The target is a polymerase beta nucleotidyltransferase domain-containing protein from Eubacteriales.

Target sequence: MLDDEEWKPMAADQNTREVLTDLKKLLLPAISDRRVKVYLLGSWARGTEKKSSDIDIGIFHPASPGPEFFAQLRDLVEESTVPYRVDIIDLVHADPAFLEKVHKEGIVWSD

Starting minibinder sequence: SKKEAEKLSLKELRHRLGVLEDFIIGFAEIVKEEPTPFYIKNYEHSIKMFKEKLEVYLKKEKEENQ

Modelled complex:
Amino acid sequence: MLDDEEWKPMAADQNTREVLTDLKKLLLPAISDRRVKVYLLGSWARGTEKKSSDIDIGIFHPASPGPEFFAQLRDLVEESTVPYRVDIIDLVHADPAFLEKVHKEGIVWSD
Amino acid sequence: SKKEAEKLSLKELRHRLGVLEDFIIGFAEIVKEEPTPFYIKNYEHSIKMFKEKLEVYLKKEKEENQ
Repeated sequence: MLDDEEWKPMAADQNTREVLTDLKKLLLPAISDRRVKVYLLGSWARGTEKKSSDIDIGIFHPASPGPEFFAQLRDLVEESTVPYRVDIIDLVHADPAFLEKVHKEGIVWSD
Repeated sequence: SKKEAEKLSLKELRHRLGVLEDFIIGFAEIVKEEPTPFYIKNYEHSIKMFKEKLEVYLKKEKEENQ
């Protein structure tokens, strides 16, 4: 059980970034459709993340599934041991300004 | 923007072109099934951005291969 006191890792904590590998291994099998593109976004993609930073995951699903698909992914992550809040973003319905951020900064996970 | 893209390396430009290609292919399929103004706008925007980055890429590739 963790106390309220903040864990304070020094800079360049490589173990912290291993969560990305765990999250990738959790999400990609759940998606299974090869047409779907998955991107790491936000501060974690830029390398500027802080301990409080959400992990932003963009999903470009050309079959445009309903909200239940995204809710199931969010439930999967919430039930996992990943210790960060994960934001699952529907890129097909994002505005052009957000899609600009994806192509500028996104890291492809779905290769 | 084109000016912003001109500052990017060839590797960075190739990455961005790849992502834009994914959007173009994906939105083409979506628009084929459901041609709403929203999907068409995003499809057209992705094509515009791809053309801008491709133009810059080709120019920079020429300059670096002299």

All structures and binding outcomes described here are computed predictions, not measurements.

## Mutant 1: Phe23Pro

Phe23, in helix 2 of the starting binder, rests against target Tyr39, Phe60, Leu99 and Val102. Replacing it with proline is predicted to be strongly deleterious. No reliable complex emerges, probably because proline both vacates a hydrophobic patch and disrupts the helix.

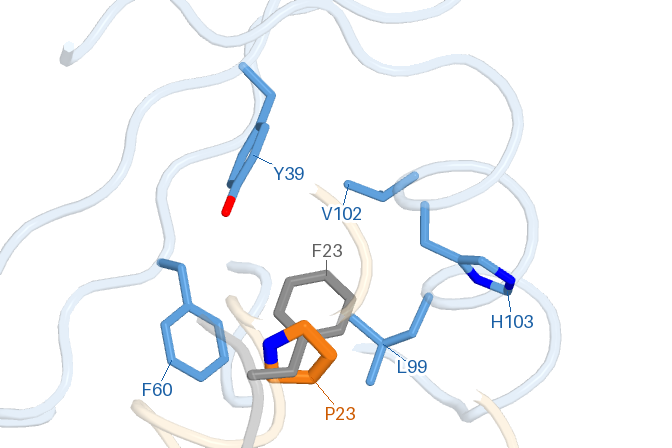
Phe23Pro overlaid on the starting pose, with the old side chain gray, the new one orange, and target Tyr39, Phe60, Leu99 and Val102 blue. Dashes in these pictures mark polar contacts in a single prediction; only those that persist from model to model count as bonds in the text.

## Mutant 2: Glu4Asp, Phe27Ile, Asn42Met

Binder Glu4, in helix 1, forms a salt bridge with target Lys104. Phe27, in helix 2, contacts target Phe60, Val92 and Leu99, while Asn42, in helix 3, touches target Leu99 and hydrogen-bonds to the Ala94 backbone. The predicted effect is strongly negative, and the binding mode becomes uncertain. A shorter acid, a missing ring or a lost amide could each be responsible.

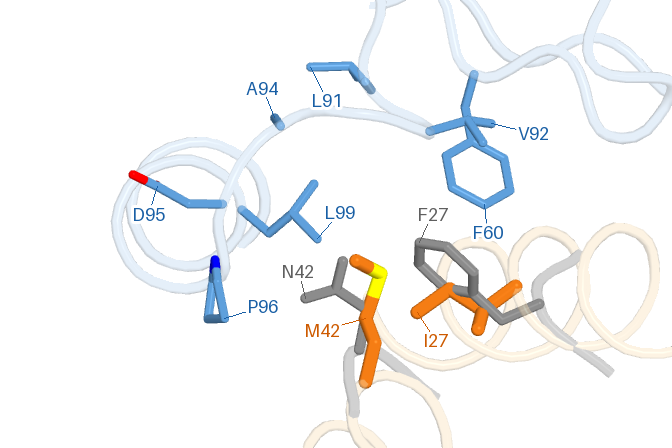
Asn42Met and Phe27Ile overlaid on the earlier pose, near target Phe60, Val92, Ala94 and Leu99.

## Mutant 3: Gly26Trp, Phe38Ser

Binder Gly26, in helix 2, grazes target Phe60 and Pro62, and Phe38, in helix 3, leans on target His93. This pair is predicted to be very harmful, leaving no dependable placement. Tryptophan may not fit where glycine sat, and serine cannot supply an aromatic surface.

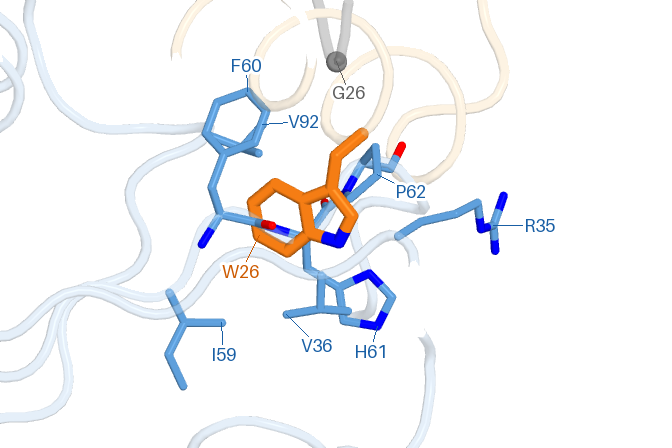
Gly26Trp overlaid on the earlier pose, near target Phe60 and Pro62.

## Mutant 4: Arg16Gln

Binder Arg16, in helix 2, lies against target His103 and Lys104. Glutamine here is predicted to be highly beneficial, and this mutant replaces the starting design as the running best. Gln16 keeps both contacts, so the likely gain is relief of charge repulsion from Lys104. Elsewhere, binder Glu29 gains a salt bridge to target Arg35, and binder His45 settles against target Glu100.

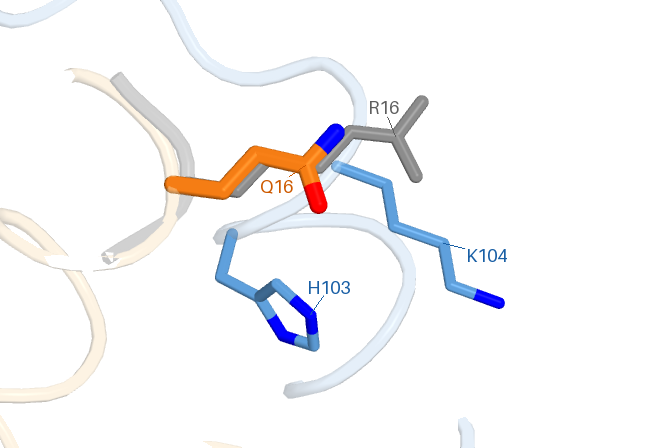
Arg16Gln beside target His103 and Lys104.

## Mutant 5: Glu4Lys, Val19Ile

In the running best, Glu4 pairs with target Lys104, and Val19, in helix 2, touches target Tyr39 and His103. Together the mutations have a large negative predicted effect. Ile19 additionally reaches target Val108, but Lys4 finds no steady partner. Binder Asn42 also loses its packing against target Pro96 and Leu99. Turning a salt bridge into a pair of like charges is the likelier cause, though it is not tested alone.

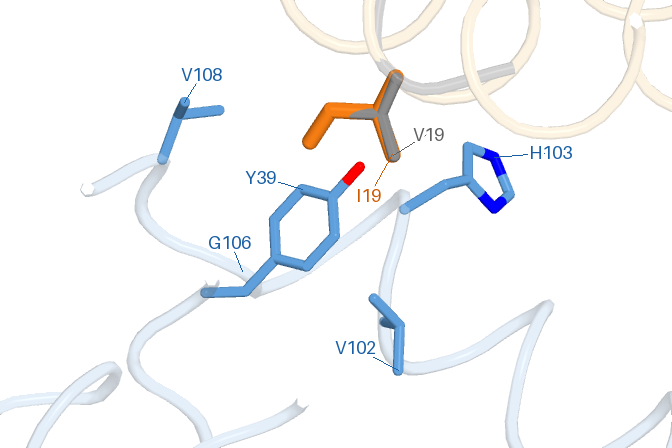
Val19Ile among target Tyr39, His103 and Val108.

## Mutant 6: Val19Leu, Ile30Lys

Binder Val19 meets target Tyr39 and His103, while Ile30, farther along helix 2, covers target Pro62 and Val92. The mutant is predicted to be severely deleterious. It yields no trustworthy pose, perhaps because lysine brings charge to a nonpolar surface, or because leucine fits poorly.

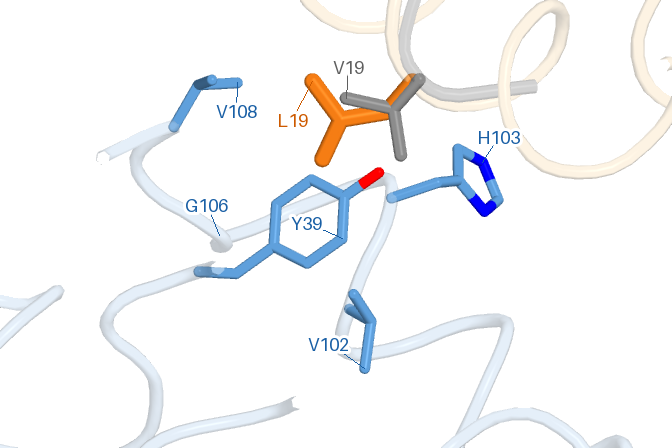
Val19Leu near target Tyr39, His103 and Val108.

## Mutant 7: Glu4Ile, Asp22His, Phe27Val

Binder Glu4 bridges to target Lys104, Asp22 in helix 2 lies against target Lys37, and Phe27 contacts target Phe60, Val92 and Leu99. Changing all three is predicted to be very harmful, and the binder cannot be placed with confidence. Removing two acids beside lysines and shrinking a hydrophobic side chain may all contribute.

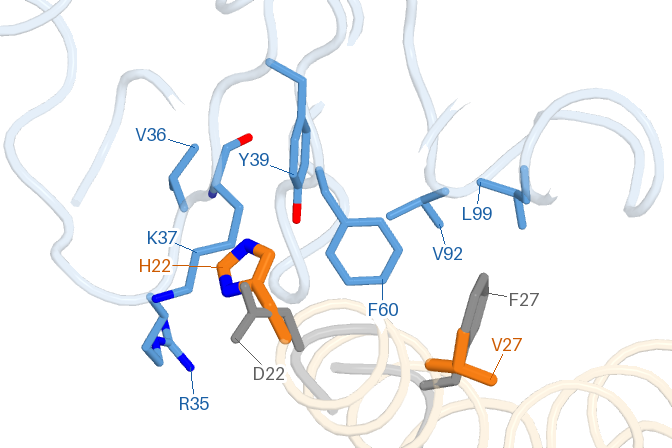
Phe27Val and Asp22His overlaid on the earlier pose, near target Lys37, Phe60, Val92 and Leu99.

## Mutant 8: Lys11Glu, His45Glu, Met49Leu

Binder Lys11, in helix 2, has no lasting target contact. In helix 3, His45 touches target Pro96 and hydrogen-bonds to Glu100, and Met49 rests on target His103. The predicted effect is positive, so all three mutations join the running best. Neither glutamate engages the target steadily, and Leu49 only brushes His103, so the contacts do not explain the gain.

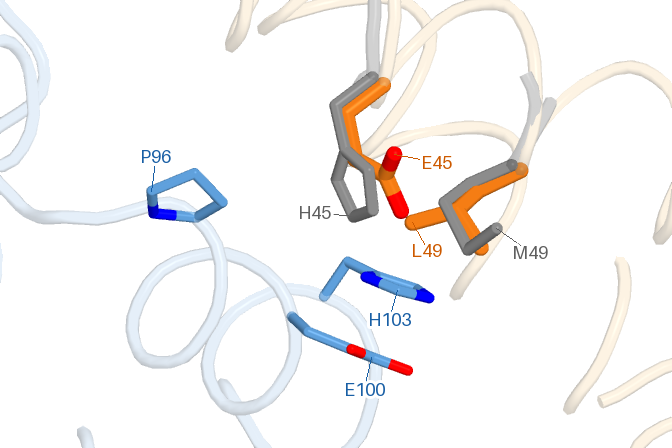
His45Glu and Met49Leu near target Pro96, Glu100 and His103.

## Mutant 9: Asp22Tyr, Phe38Thr, Lys53Tyr

Binder Asp22 and Phe38 contact target Lys37 and His93 respectively, and Lys53, in helix 3, hydrogen-bonds to target His103. The combination is predicted to be strongly deleterious, with no credible complex. Either tyrosine may be too bulky for its polar site, and threonine removes the ring that met His93.

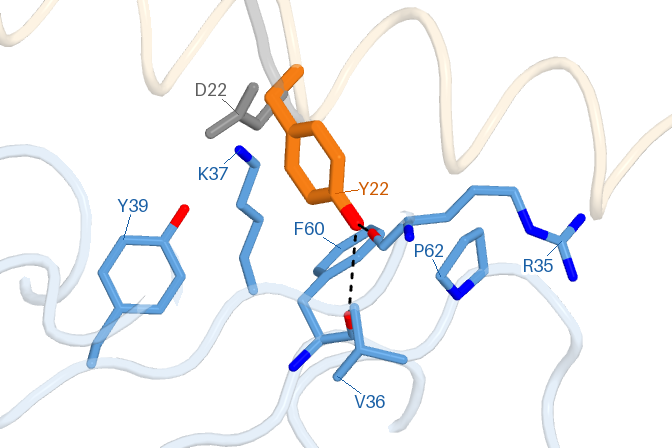
Asp22Tyr near target Arg35, Lys37 and Tyr39.

## Mutant 10: Asn42Ser, Lys53Gln

In the running best, Asn42 touches target Leu99, and Lys53 hydrogen-bonds to target His103. Here the predicted effect is negative. Ser42 contacts target Pro96 instead, and Gln53 hardly reaches His103. Binder Glu4 also loses its salt bridge, and binder His15 its hydrogen bond to the target Gly106 backbone, suggesting that the shorter side chains let the binder shift.

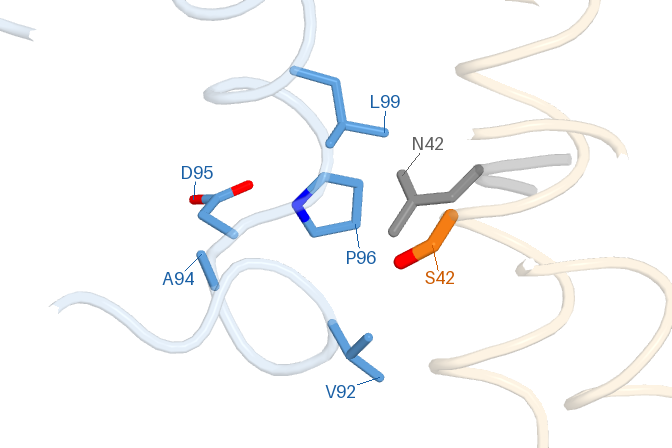
Asn42Ser beside target Ala94, Pro96 and Leu99.

## Mutant 11: Leu20Tyr, Phe23Trp, Glu29Asp

Along binder helix 2, Leu20 touches target His103, Phe23 sits among target Tyr39, Phe60, Leu99 and Val102, and Glu29 skims target Pro62. These mutations are predicted to be very harmful. No clear binding mode remains, plausibly because two larger side chains crowd a closely fitted surface.

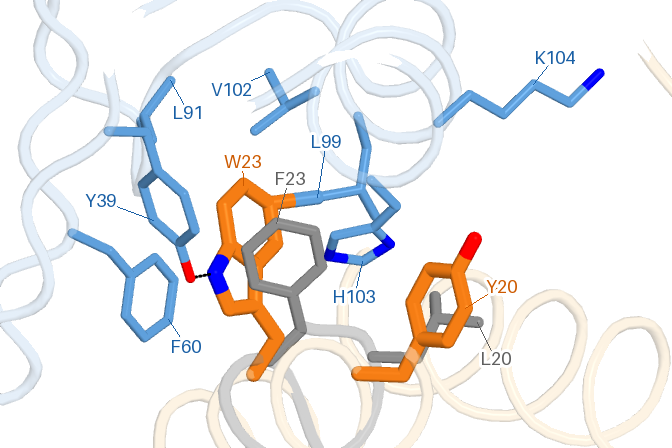
Phe23Trp and Leu20Tyr near target Tyr39, Phe60, Leu99 and His103.

## Mutant 12: Glu21Arg, Phe23Met

Binder Glu21, in helix 2, makes no steady target contact, whereas Phe23 occupies the hydrophobic patch. The pair is predicted to be deleterious. Arg21 likewise has no partner, and Met23 keeps target Leu99 and Val102 but loses Tyr39 and Phe60. Lost aromatic packing is the most direct explanation, although the charge reversal could contribute.

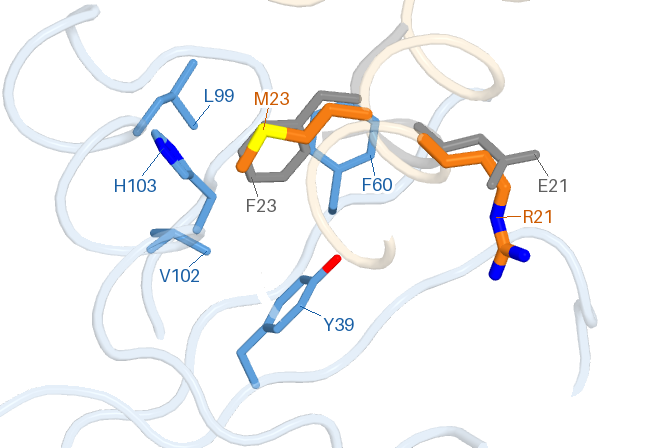
Phe23Met and Glu21Arg with target Tyr39, Phe60, Leu99 and Val102.

## Mutant 13: Val19Thr, Tyr39Phe

Binder Val19 contacts target Tyr39 and His103. The binder's own Tyr39, in helix 3, lies on target Val92 and His93 and hydrogen-bonds to the latter. The mutant is predicted to be neutral and is not carried forward. Both new residues retain the packing, probably because their shapes are conserved. The hydroxyl's hydrogen bond disappears, as does that from binder His15 to target Gly106, at no evident net cost.

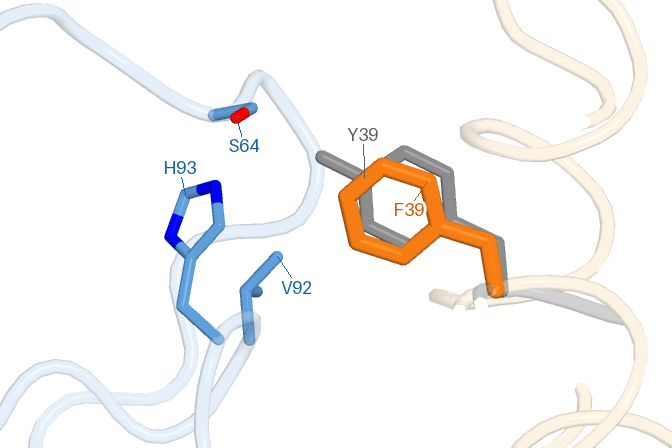
Binder Tyr39Phe beside target Val92 and His93.

## Mutant 14: Gln16Lys, Tyr39Gln

Binder Gln16 adjoins target His103 and Lys104, and binder Tyr39 covers target Val92 and His93. The predicted effect is sharply negative, and no reliable pose is found. Restoring positive charge beside Lys104 is a likely cause, though losing the tyrosine ring may also matter.

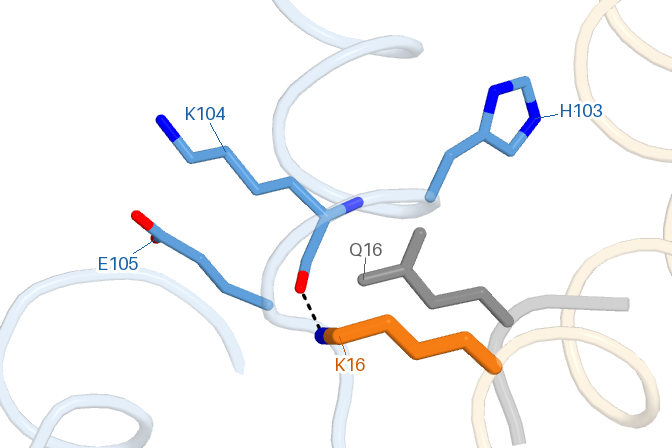
Gln16Lys near target His103, Lys104 and Glu105.

## Mutant 15: Gln16Asn

Binder Gln16, against target His103 and Lys104, is shortened by one methylene. The change is predicted to be harmless but no improvement, so glutamine stays. Asn16 gives up Lys104 but still touches His103 and hydrogen-bonds to its backbone. Either neutral amide appears to suit this site.

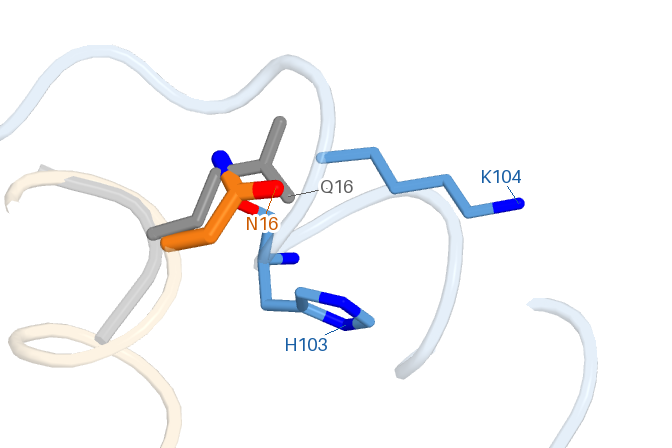
Gln16Asn beside target His103 and Lys104.

## Mutant 16: Val19Ile, Tyr39His

Binder Val19 touches target Tyr39 and His103, while binder Tyr39 contacts target Val92 and hydrogen-bonds to His93. The pair is predicted to be helpful and enters the running best. Ile19 extends the packing to target Val108, whereas His39 only grazes Val92 and His93. The added nonpolar contact may explain the gain, but neither mutation is isolated. Since mutant 5 also carries Val19Ile, its decline probably stems from Glu4Lys.

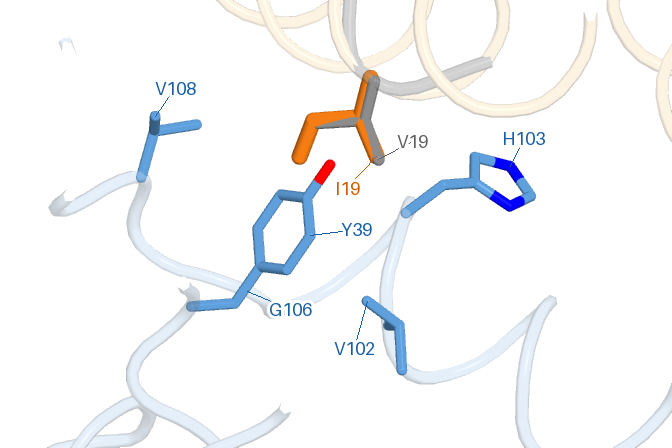
Val19Ile with target Tyr39, His103 and Val108.

## What the predictions favor

Mutant 16 is the overall best, with a large predicted advantage over the start. It carries Lys11Glu, Arg16Gln, Val19Ile, Tyr39His, His45Glu and Met49Leu.

Its sequence: SKKEAEKLSLEELRHQLGILEDFIIGFAEIVKEEPTPFHIKNYEESIKLFKEKLEVYLKKEKEENQ

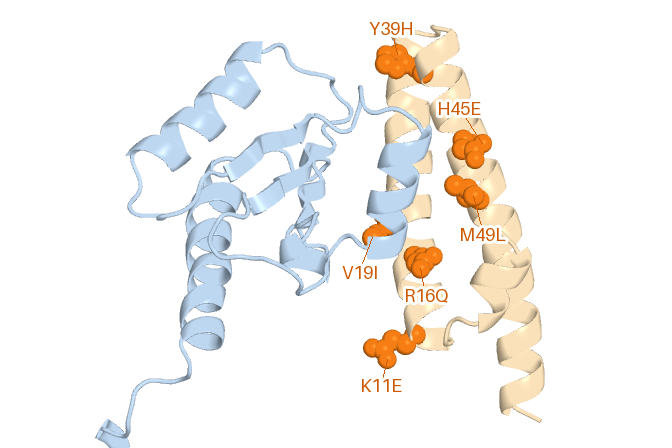
The whole final complex, with the target pale blue, the binder pale orange and side chains that differ from the start as orange spheres.

The predictions favor a closely fitted nonpolar face on binder helix 2: Phe23 and Phe27 against target Phe60 and Leu99, Ile30 against target Pro62 and Val92, and a beta-branched residue at 19, where isoleucine reaches target Val108. Near target Lys104, they favor a neutral amide at binder position 16, the best-isolated preference, and apparently glutamate at 4.

On less direct evidence, they also favor keeping binder Asp22 and Glu29 near target Lys37 and Arg35, and binder Phe38, Asn42 and Lys53 against target His93, the Ala94 backbone and His103 respectively. They disfavor proline at binder position 23 and positive charge at 16. Judging from combined mutations only, they also disfavor lysine at 4 or 30, smaller side chains at 23, 27 or 38, and added bulk at 20, 22, 23 or 26.